The target was large ribosomal subunit protein bL21, from the Bacteroidota/Chlorobiota group.

Target sequence: MFAIVKIAGQQFKVEEGQELFVHQLEANEGDSLAFEDVLLVDNGGNVSVGTPVLNAKVNATVLGHQKGDKVLVFRKKRRKGYRKKNGHRQHFTKIKIDSIAV

Starting binder: GREEEARRVLRIGERIIERIPERYRPYFREAVEYARERGLSRRGFLIYAGWTAEEAAEDYEDYERIARIIEEVAEEE

Modelled complex:
């Protein structure tokens, strides 16, 4: 089972138990968050598509915050576009997907 | 009908693949195959293609280029 959810302006394909980096969220380590911009859910081959979003939630826990250079290396998106911002580094939040509530 | 929707999705996928850099084409071929297997609507495919662009792109400039191509093809179809 996976969902496509919009978090901080980007789309992510997520599964329960997955850890991922998103653009910085205003939250503290250990906080629980719910993301409601769920665009698509595939449950064992049964696909639901939002119009514009599904009545679903992705629950996550904040694991911490990191600067962009480390995230870019880990996510293979380490091209000039991410590294050439005038000395300002992007900040990211690491989250763990706890559940996809449909 | 439904058969027409499926053909429309395939045309959208093919047109995207033709316009994007070759290194990204395998990702979009996989997206098209997923869409065929699941019977995605046009909207469902465009959502999945948007995520595919996010996953495949090596930098922000390539992401923006692919995203623009997806939008352009969607308007043509």
């Amino acid at each position: 089972m996976f969902a496509i959810v919009k978090i901080a302006g980007q789309q992510f394909k997520v599964e329960e138990g997955q850890e991922l980096f998103v653009h910085q969220l205003e939250a503290n380590e250990g906080d629980s968050l719910a993301f409601e911009d769920v665009l698509l859910v595939d449950n064992g081959g049964n696909v639901s598509v939002g119009t514009p979003v599904l009545n679903a939630k992705v629950n996550a826990t904040v694991l911490g915050h990191q600067k962009g250079d480390k995230v870019l290396v880990f996510r293979k998106k380490r091209r000039k576009g991410y590294r050439k911002k005038n000395g300002h580094r992007q900040h990211f939040t690491k989250i763990k997907i706890d559940s996809i509530a449909v | 009908g439904r058969e027409e929707e499926a053909r429309r999705v395939l045309r959208i996928g093919e047109r995207i693949i033709e316009r994007i850099p070759e290194r990204y084409r395998p990702y979009f071929r996989e997206a098209v195959e997923y869409a065929r297997e699941r019977g995605l609507s046009r909207r469902g495919f465009l959502i999945y293609a948007g995520w595919t662009a996010e996953e495949a792109a090596e930098d922000y400039e390539d992401y923006e280029r692919i995203a623009r191509i997806i939008e352009e093809v969607a308007e043509e179809e």

All structures here were modelled, and every effect on binding is a prediction rather than a measurement.

## Variant 1: position 54

The first variant had isoleucine in place of Glu54, a residue in the binder's third helix that rested against target Gln10. The predicted effect on binding was probably neutral. Isoleucine still met Gln10 in a shifted pose, while the backbone of binder Ile47 gained a hydrogen bond to target Gln11 and binder Trp51 left target Ile4. These changes may have cancelled out, and the starting design remained the running best.

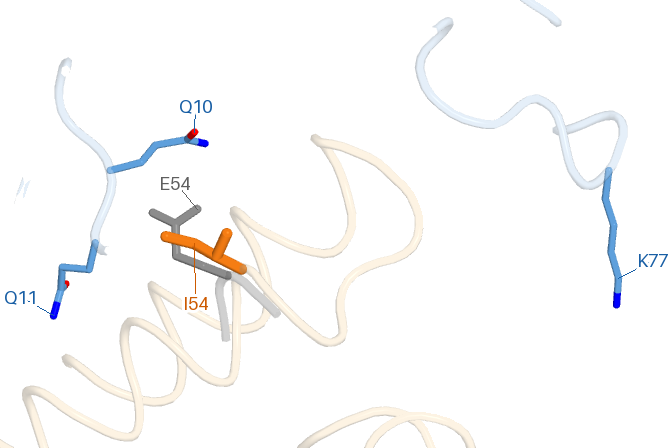
Isoleucine (orange) in place of Glu54 (gray), with target Gln10, Gln11 and Lys77 in blue. In every panel, a dashed line is a polar contact in that particular model; the text goes by what most predictions agree on, which may be fewer bonds.

## Variant 2: position 47

Leucine was put in place of Ile47, which reached from helix 3 to target Ile4, Leu39 and Leu40. The edit was expected to weaken binding and was dropped. Of those three partners, leucine retained only Leu39. Because the two side chains are isomers, this hydrophobic patch seemed sensitive to where the chain branches.

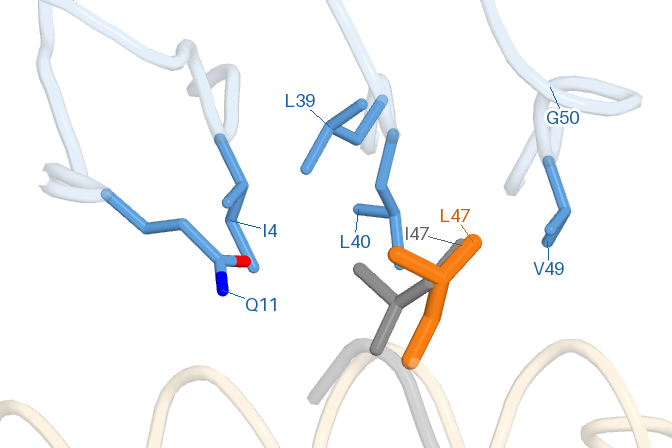
Leucine in place of Ile47, with target residues including Ile4, Leu39 and Leu40.

## Variant 3: positions 14 and 50

This variant combined glycine in place of Glu14, a helix 1 residue without a stable target contact, and arginine in place of Gly50, which grazed target Gln11 from helix 3. With these edits the predicted interaction was reinforced, giving a new running best. Arginine also only grazed Gln11, but binder Glu54 gained hydrogen bonds to that residue, including its backbone. The benefit may have been indirect and could not be assigned to either edit alone.

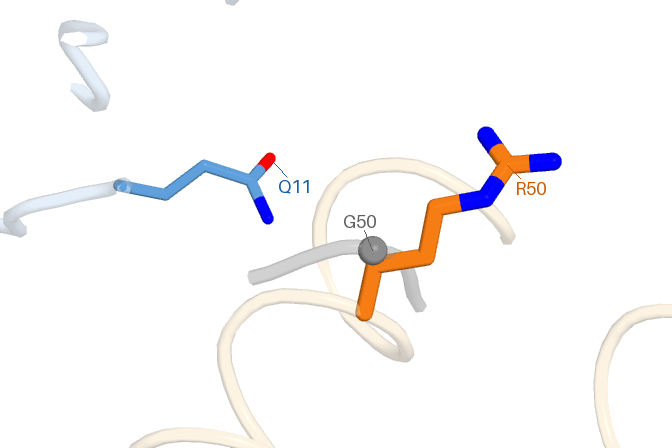
Arginine in place of binder Gly50, beside target Gln11.

## Variant 4: positions 34 and 57

Next came phenylalanine in place of Tyr34 and leucine in place of Ala57. Tyr34, in helix 2, lay against target Phe2 and hydrogen-bonded to target Asp42, whereas Ala57, in a loop, had no lasting target contact. For binding, the pair was predicted to be highly detrimental and was discarded. The pose moved, and phenylalanine kept Phe2 but had no hydroxyl to offer Asp42. That loss plausibly contributed, although the leucine could have shared the blame.

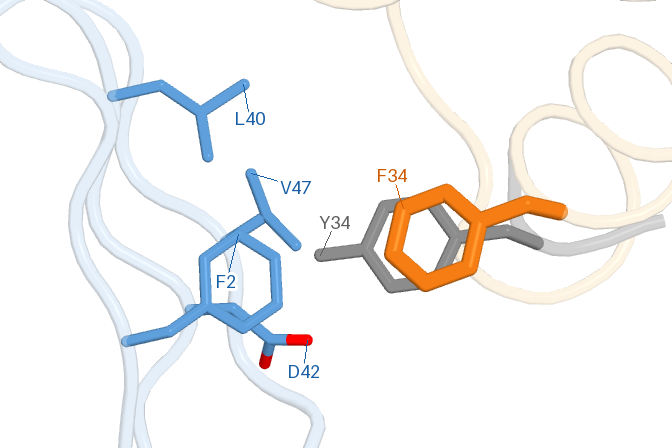
Phenylalanine in place of Tyr34, with target Phe2, Leu40, Asp42 and Val47.

## Variant 5: positions 48 and 63

Leucine in place of Tyr48 accompanied glutamate in place of Tyr63. Tyr48, in helix 3, touched target Phe2 and Ile4, while Tyr63, in helix 4, had no settled partner on the target. The prediction was a much poorer binder, and neither edit was kept. Leucine lost both contacts, and glutamate merely brushed target Gln10. Lost aromatic packing was a likely cause, though it was not tested separately.

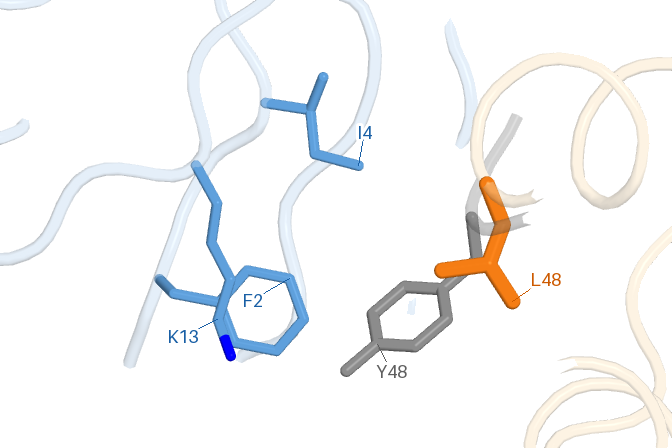
Leucine in place of Tyr48, with target Phe2, Ile4 and Lys13.

## Variant 6: position 50

Serine was tried in place of Arg50, which only skimmed target Gln11. Binding was expected to be about unchanged, so arginine stayed. Serine formed a hydrogen bond to Gln11, and the similar outcome suggested that a long, positive side chain was not essential here.

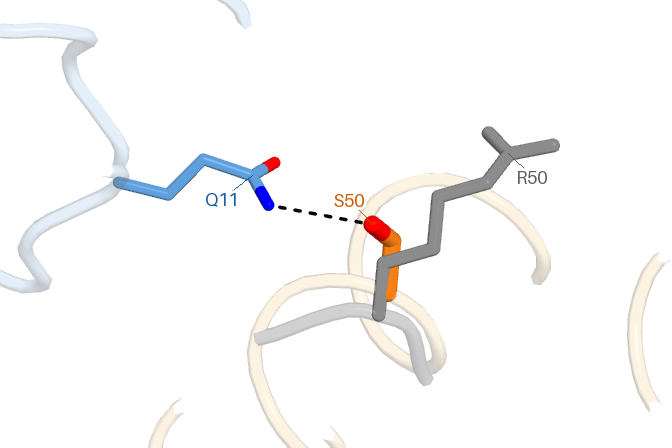
Serine in place of Arg50, beside target Gln11.

## Variant 7: position 54

Threonine was put in place of Glu54, which leaned on target Gln11 and hydrogen-bonded to its side chain and backbone. Owing to this edit, the modelled interaction was strengthened, and the variant became the running best. In a shifted pose, threonine kept the backbone bond and met target Phe12, while binder Arg50 and Tyr63 settled against target Gln11 and Gln10, respectively. Threonine probably suited the site by combining a compact packing surface with a hydroxyl, which the earlier isoleucine lacked.

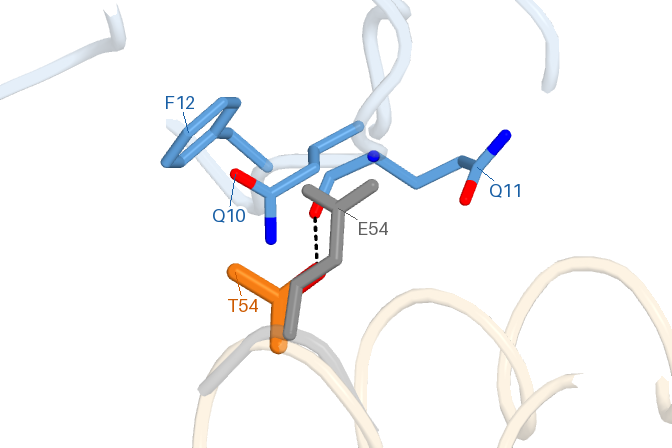
Threonine in place of Glu54, with target Gln10, Gln11 and Phe12 and the old binder overlaid on the new pose.

## Variant 8: position 60

This variant carried phenylalanine in place of Tyr60, a helix 4 residue lying against target His23. As far as predicted binding went, the edit was neutral, and it was not retained. The ring still met His23, and binder Glu58 gained a salt bridge to target Arg75. The tyrosine hydroxyl therefore appeared dispensable.

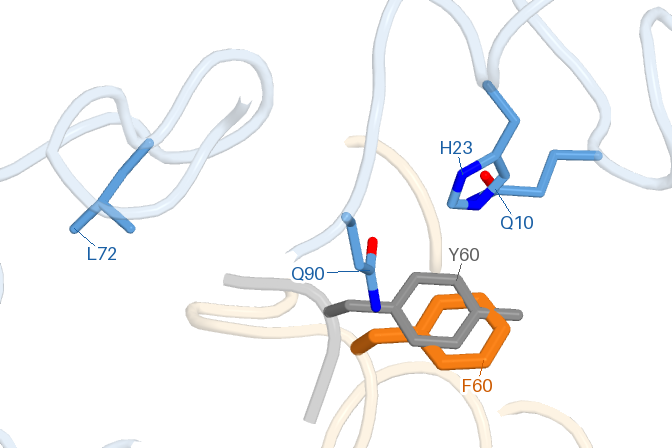
Phenylalanine in place of Tyr60, with target Gln10, His23, Leu72 and Gln90.

## Variant 9: position 40

Isoleucine went in place of binder Leu40, a loop residue touching target Val47. By prediction this was probably a worse binder, so leucine stayed. The Val47 contact survived and the pose shifted, but the contacts did not explain the decline.

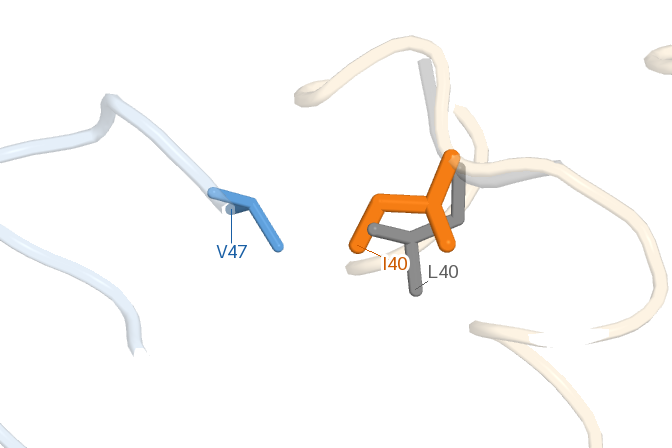
Isoleucine in place of binder Leu40, beside target Val47.

## Variant 10: position 57

Leucine in place of Ala57, the loop residue with no lasting target contact, was now tested alone. The edit was expected to weaken binding and was set aside. Leucine found no stable partner either, leaving the cause unclear. The result did suggest that this edit might have contributed to the decline in variant 4.

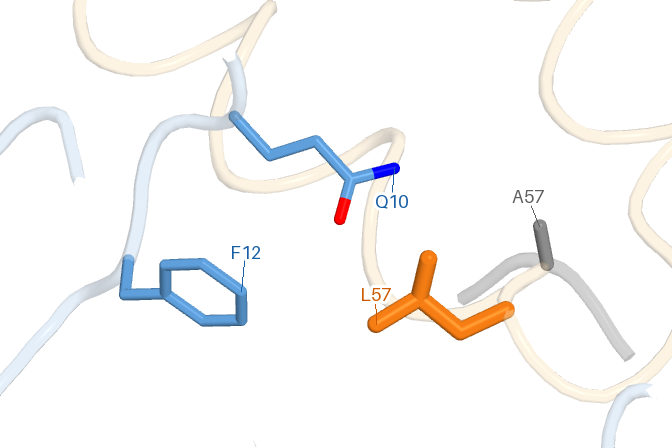
Leucine in place of Ala57, with target Gln10 and Phe12 and the old binder overlaid on the new pose.

## Variant 11: position 51

Alanine was put in place of Trp51, whose rings spread from helix 3 across target Ile4, Gln11, Phe12 and Lys13. Through this edit the predicted interaction was reinforced, and the variant became the running best. Alanine kept only Ile4 and Gln11. However, binder Tyr34 now also pressed against target Asp42, binder Arg43 hydrogen-bonded to the backbone of target Pro52, and the backbone of binder Ile47 bonded to target Gln11. Removing bulk probably let the rest of the binding face seat better.

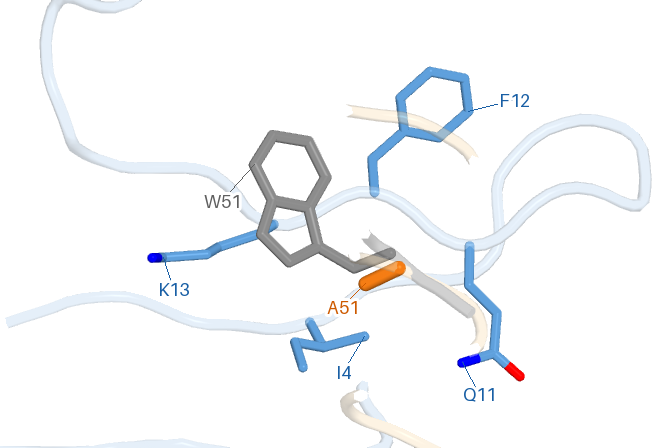
Alanine in place of Trp51, with target Ile4, Gln11, Phe12 and Lys13.

## Variant 12: positions 34 and 59

Leucine in place of Tyr34 was paired with glutamate in place of Asp59. The tyrosine touched target Phe2 and Asp42 and hydrogen-bonded to the latter, while the loop aspartate had no persistent target contact. For modelled binding the pair was detrimental, and it was dropped. The pose changed, and neither new residue held on to the target. The lost tyrosine contacts offered the readiest explanation, although the edits were not separated.

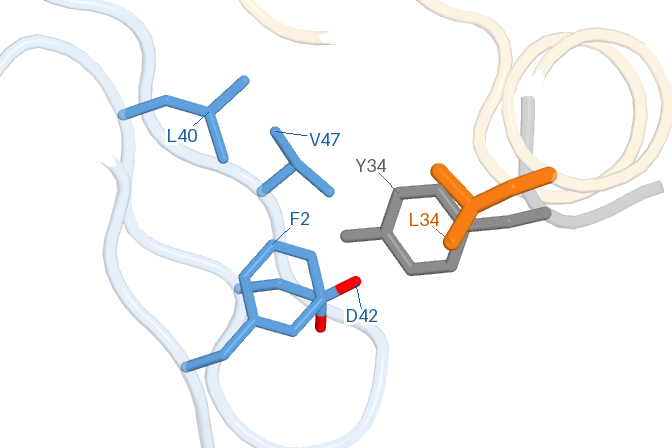
Leucine in place of Tyr34, with target Phe2, Leu40, Asp42 and Val47.

## Variant 13: positions 24 and 34

Aspartate in place of Tyr24, a helix 2 residue without a stable target contact, came with valine in place of Tyr34, the partner of target Phe2 and Asp42. The prediction was a poorer binder, and the running best stood. Neither replacement engaged the target, though binder Arg38 gained packing against target Asp42, as did binder Tyr48 against target Lys13. Valine was probably too short to stand in for tyrosine, but the aspartate may also have mattered.

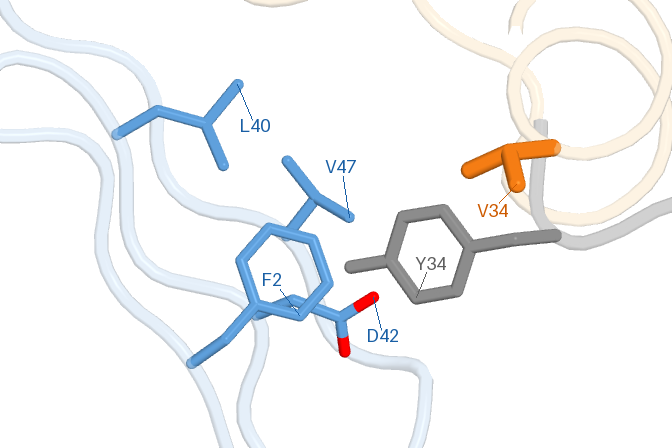
Valine in place of Tyr34, with target Phe2, Leu40, Asp42 and Val47.

## Variant 14: position 34

A single edit put lysine in place of Tyr34, opposite target Phe2 and Asp42. It was expected to weaken binding greatly and was rejected. Despite its complementary charge, lysine formed no stable contact with Asp42 or any other target residue. The pose shifted, bringing binder Tyr48 to target Leu40 and Asp42. Together, the variants at position 34 suggested a need for tyrosine's ring, and possibly its hydroxyl.

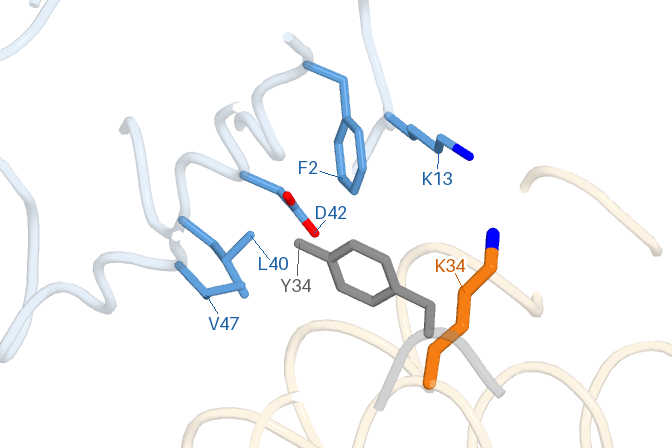
Lysine in place of Tyr34, with target residues including Phe2, Leu40 and Asp42.

## Variant 15: position 44

Leucine was tried in place of Gly44, a helix 3 residue in light contact with target Leu40 and Val49. Due to this edit, the computed interaction was severely undermined, and glycine stayed. Leucine met Val49, but the pose moved. Despite new contacts elsewhere, binder Leu40 lost target Val47, and binder Arg43 lost target Val49 and Thr51. Glycine had probably allowed a close approach that the larger side chain obstructed.

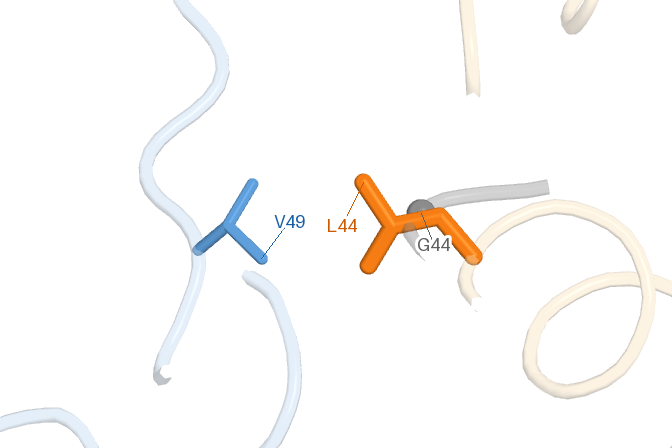
Leucine in place of Gly44, beside target Val49.

## Variant 16: position 23

Tryptophan went in place of Arg23, a helix 2 residue with no regular partner on the target. In terms of predicted binding the edit was neutral, and it was not adopted. Tryptophan reached target Lys77 in an altered pose, but this peripheral contact apparently added little.

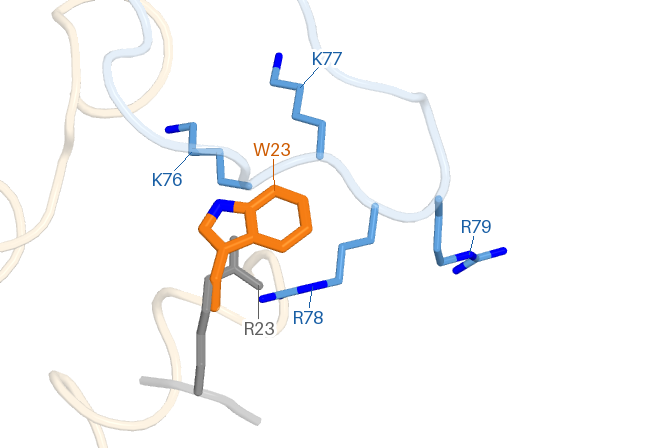
Tryptophan in place of Arg23, with target Lys76, Lys77, Arg78 and Arg79.

## Variant 17: position 38

Tyrosine was put in place of Arg38, which formed a salt bridge from helix 2 to target Asp42 and touched target Gly45 and Val47. The modelled change was probably neutral, so arginine remained. Tyrosine lost the salt bridge but kept both other contacts, suggesting that packing mattered more than charge here.

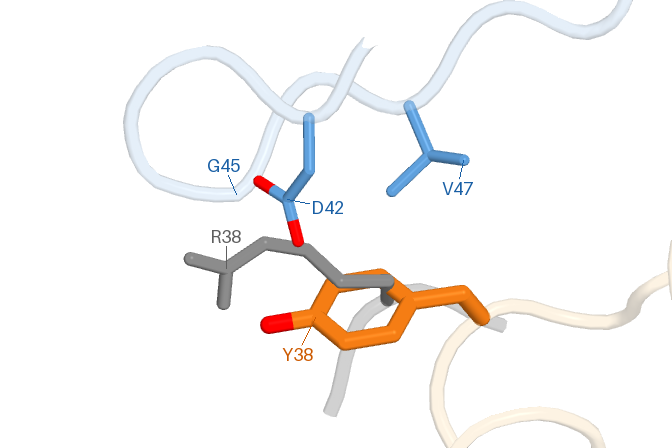
Tyrosine in place of Arg38, with target Asp42, Gly45 and Val47.

## Variant 18: position 24

Arginine was tried in place of Tyr24, which had no sustained contact with the target. The edit was expected to leave binding about the same and was not kept. Arginine also found no stable partner, and binder Thr54 lost its packing against target Gln10, apparently at little cost.

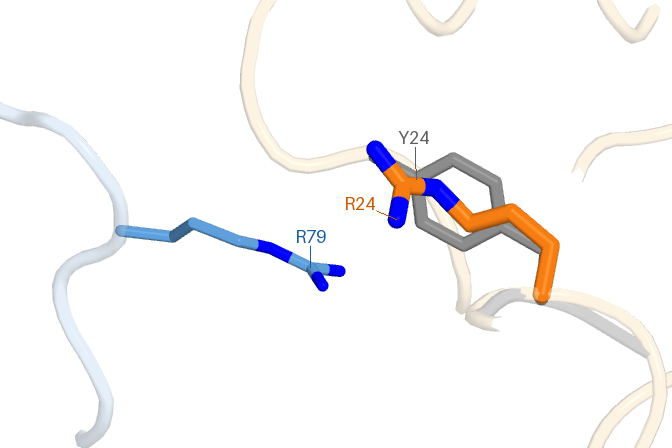
Arginine in place of Tyr24, with target Arg79 and the old binder overlaid on the new pose.

## The final design

The overall best was variant 11, with glycine in place of Glu14, arginine in place of Gly50, alanine in place of Trp51 and threonine in place of Glu54. It was predicted to bind far better than the starting design, and its interface was modelled with confidence.

Final binder: GREEEARRVLRIGGRIIERIPERYRPYFREAVEYARERGLSRRGFLIYARATATEAAEDYEDYERIARIIEEVAEEE

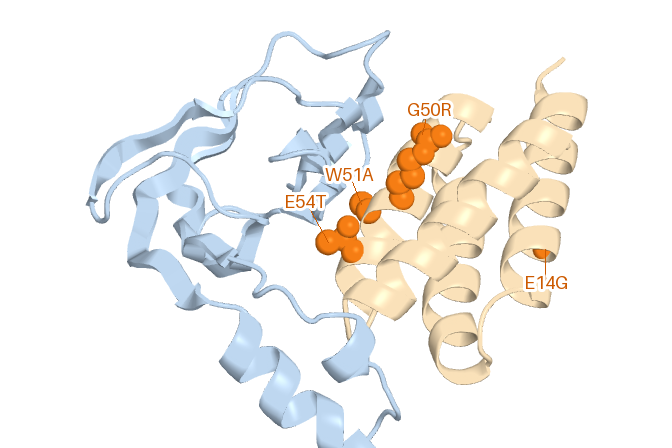
The final complex, with the target pale blue, the binder pale orange and side chains that differ from the start as orange spheres.

The predictions favored an interface carried by binder helices 2 and 3. It called for tyrosine at position 34 to meet target Phe2 and Asp42, isoleucine at 47 for target Ile4, Leu39 and Leu40, and probably an aromatic ring at 48 for target Phe2 and Ile4. Small residues were preferred nearby: glycine at 44, alanine at 51, and threonine at 54 for hydrogen bonding and packing along target Gln10 to Phe12. Binder positions 23, 24, 38, 50 and 60 each tolerated a substitution. The predictions argued against replacing Tyr34, exchanging leucine and isoleucine at binder position 40 or 47, and placing bulky side chains at 44, 51 or 57.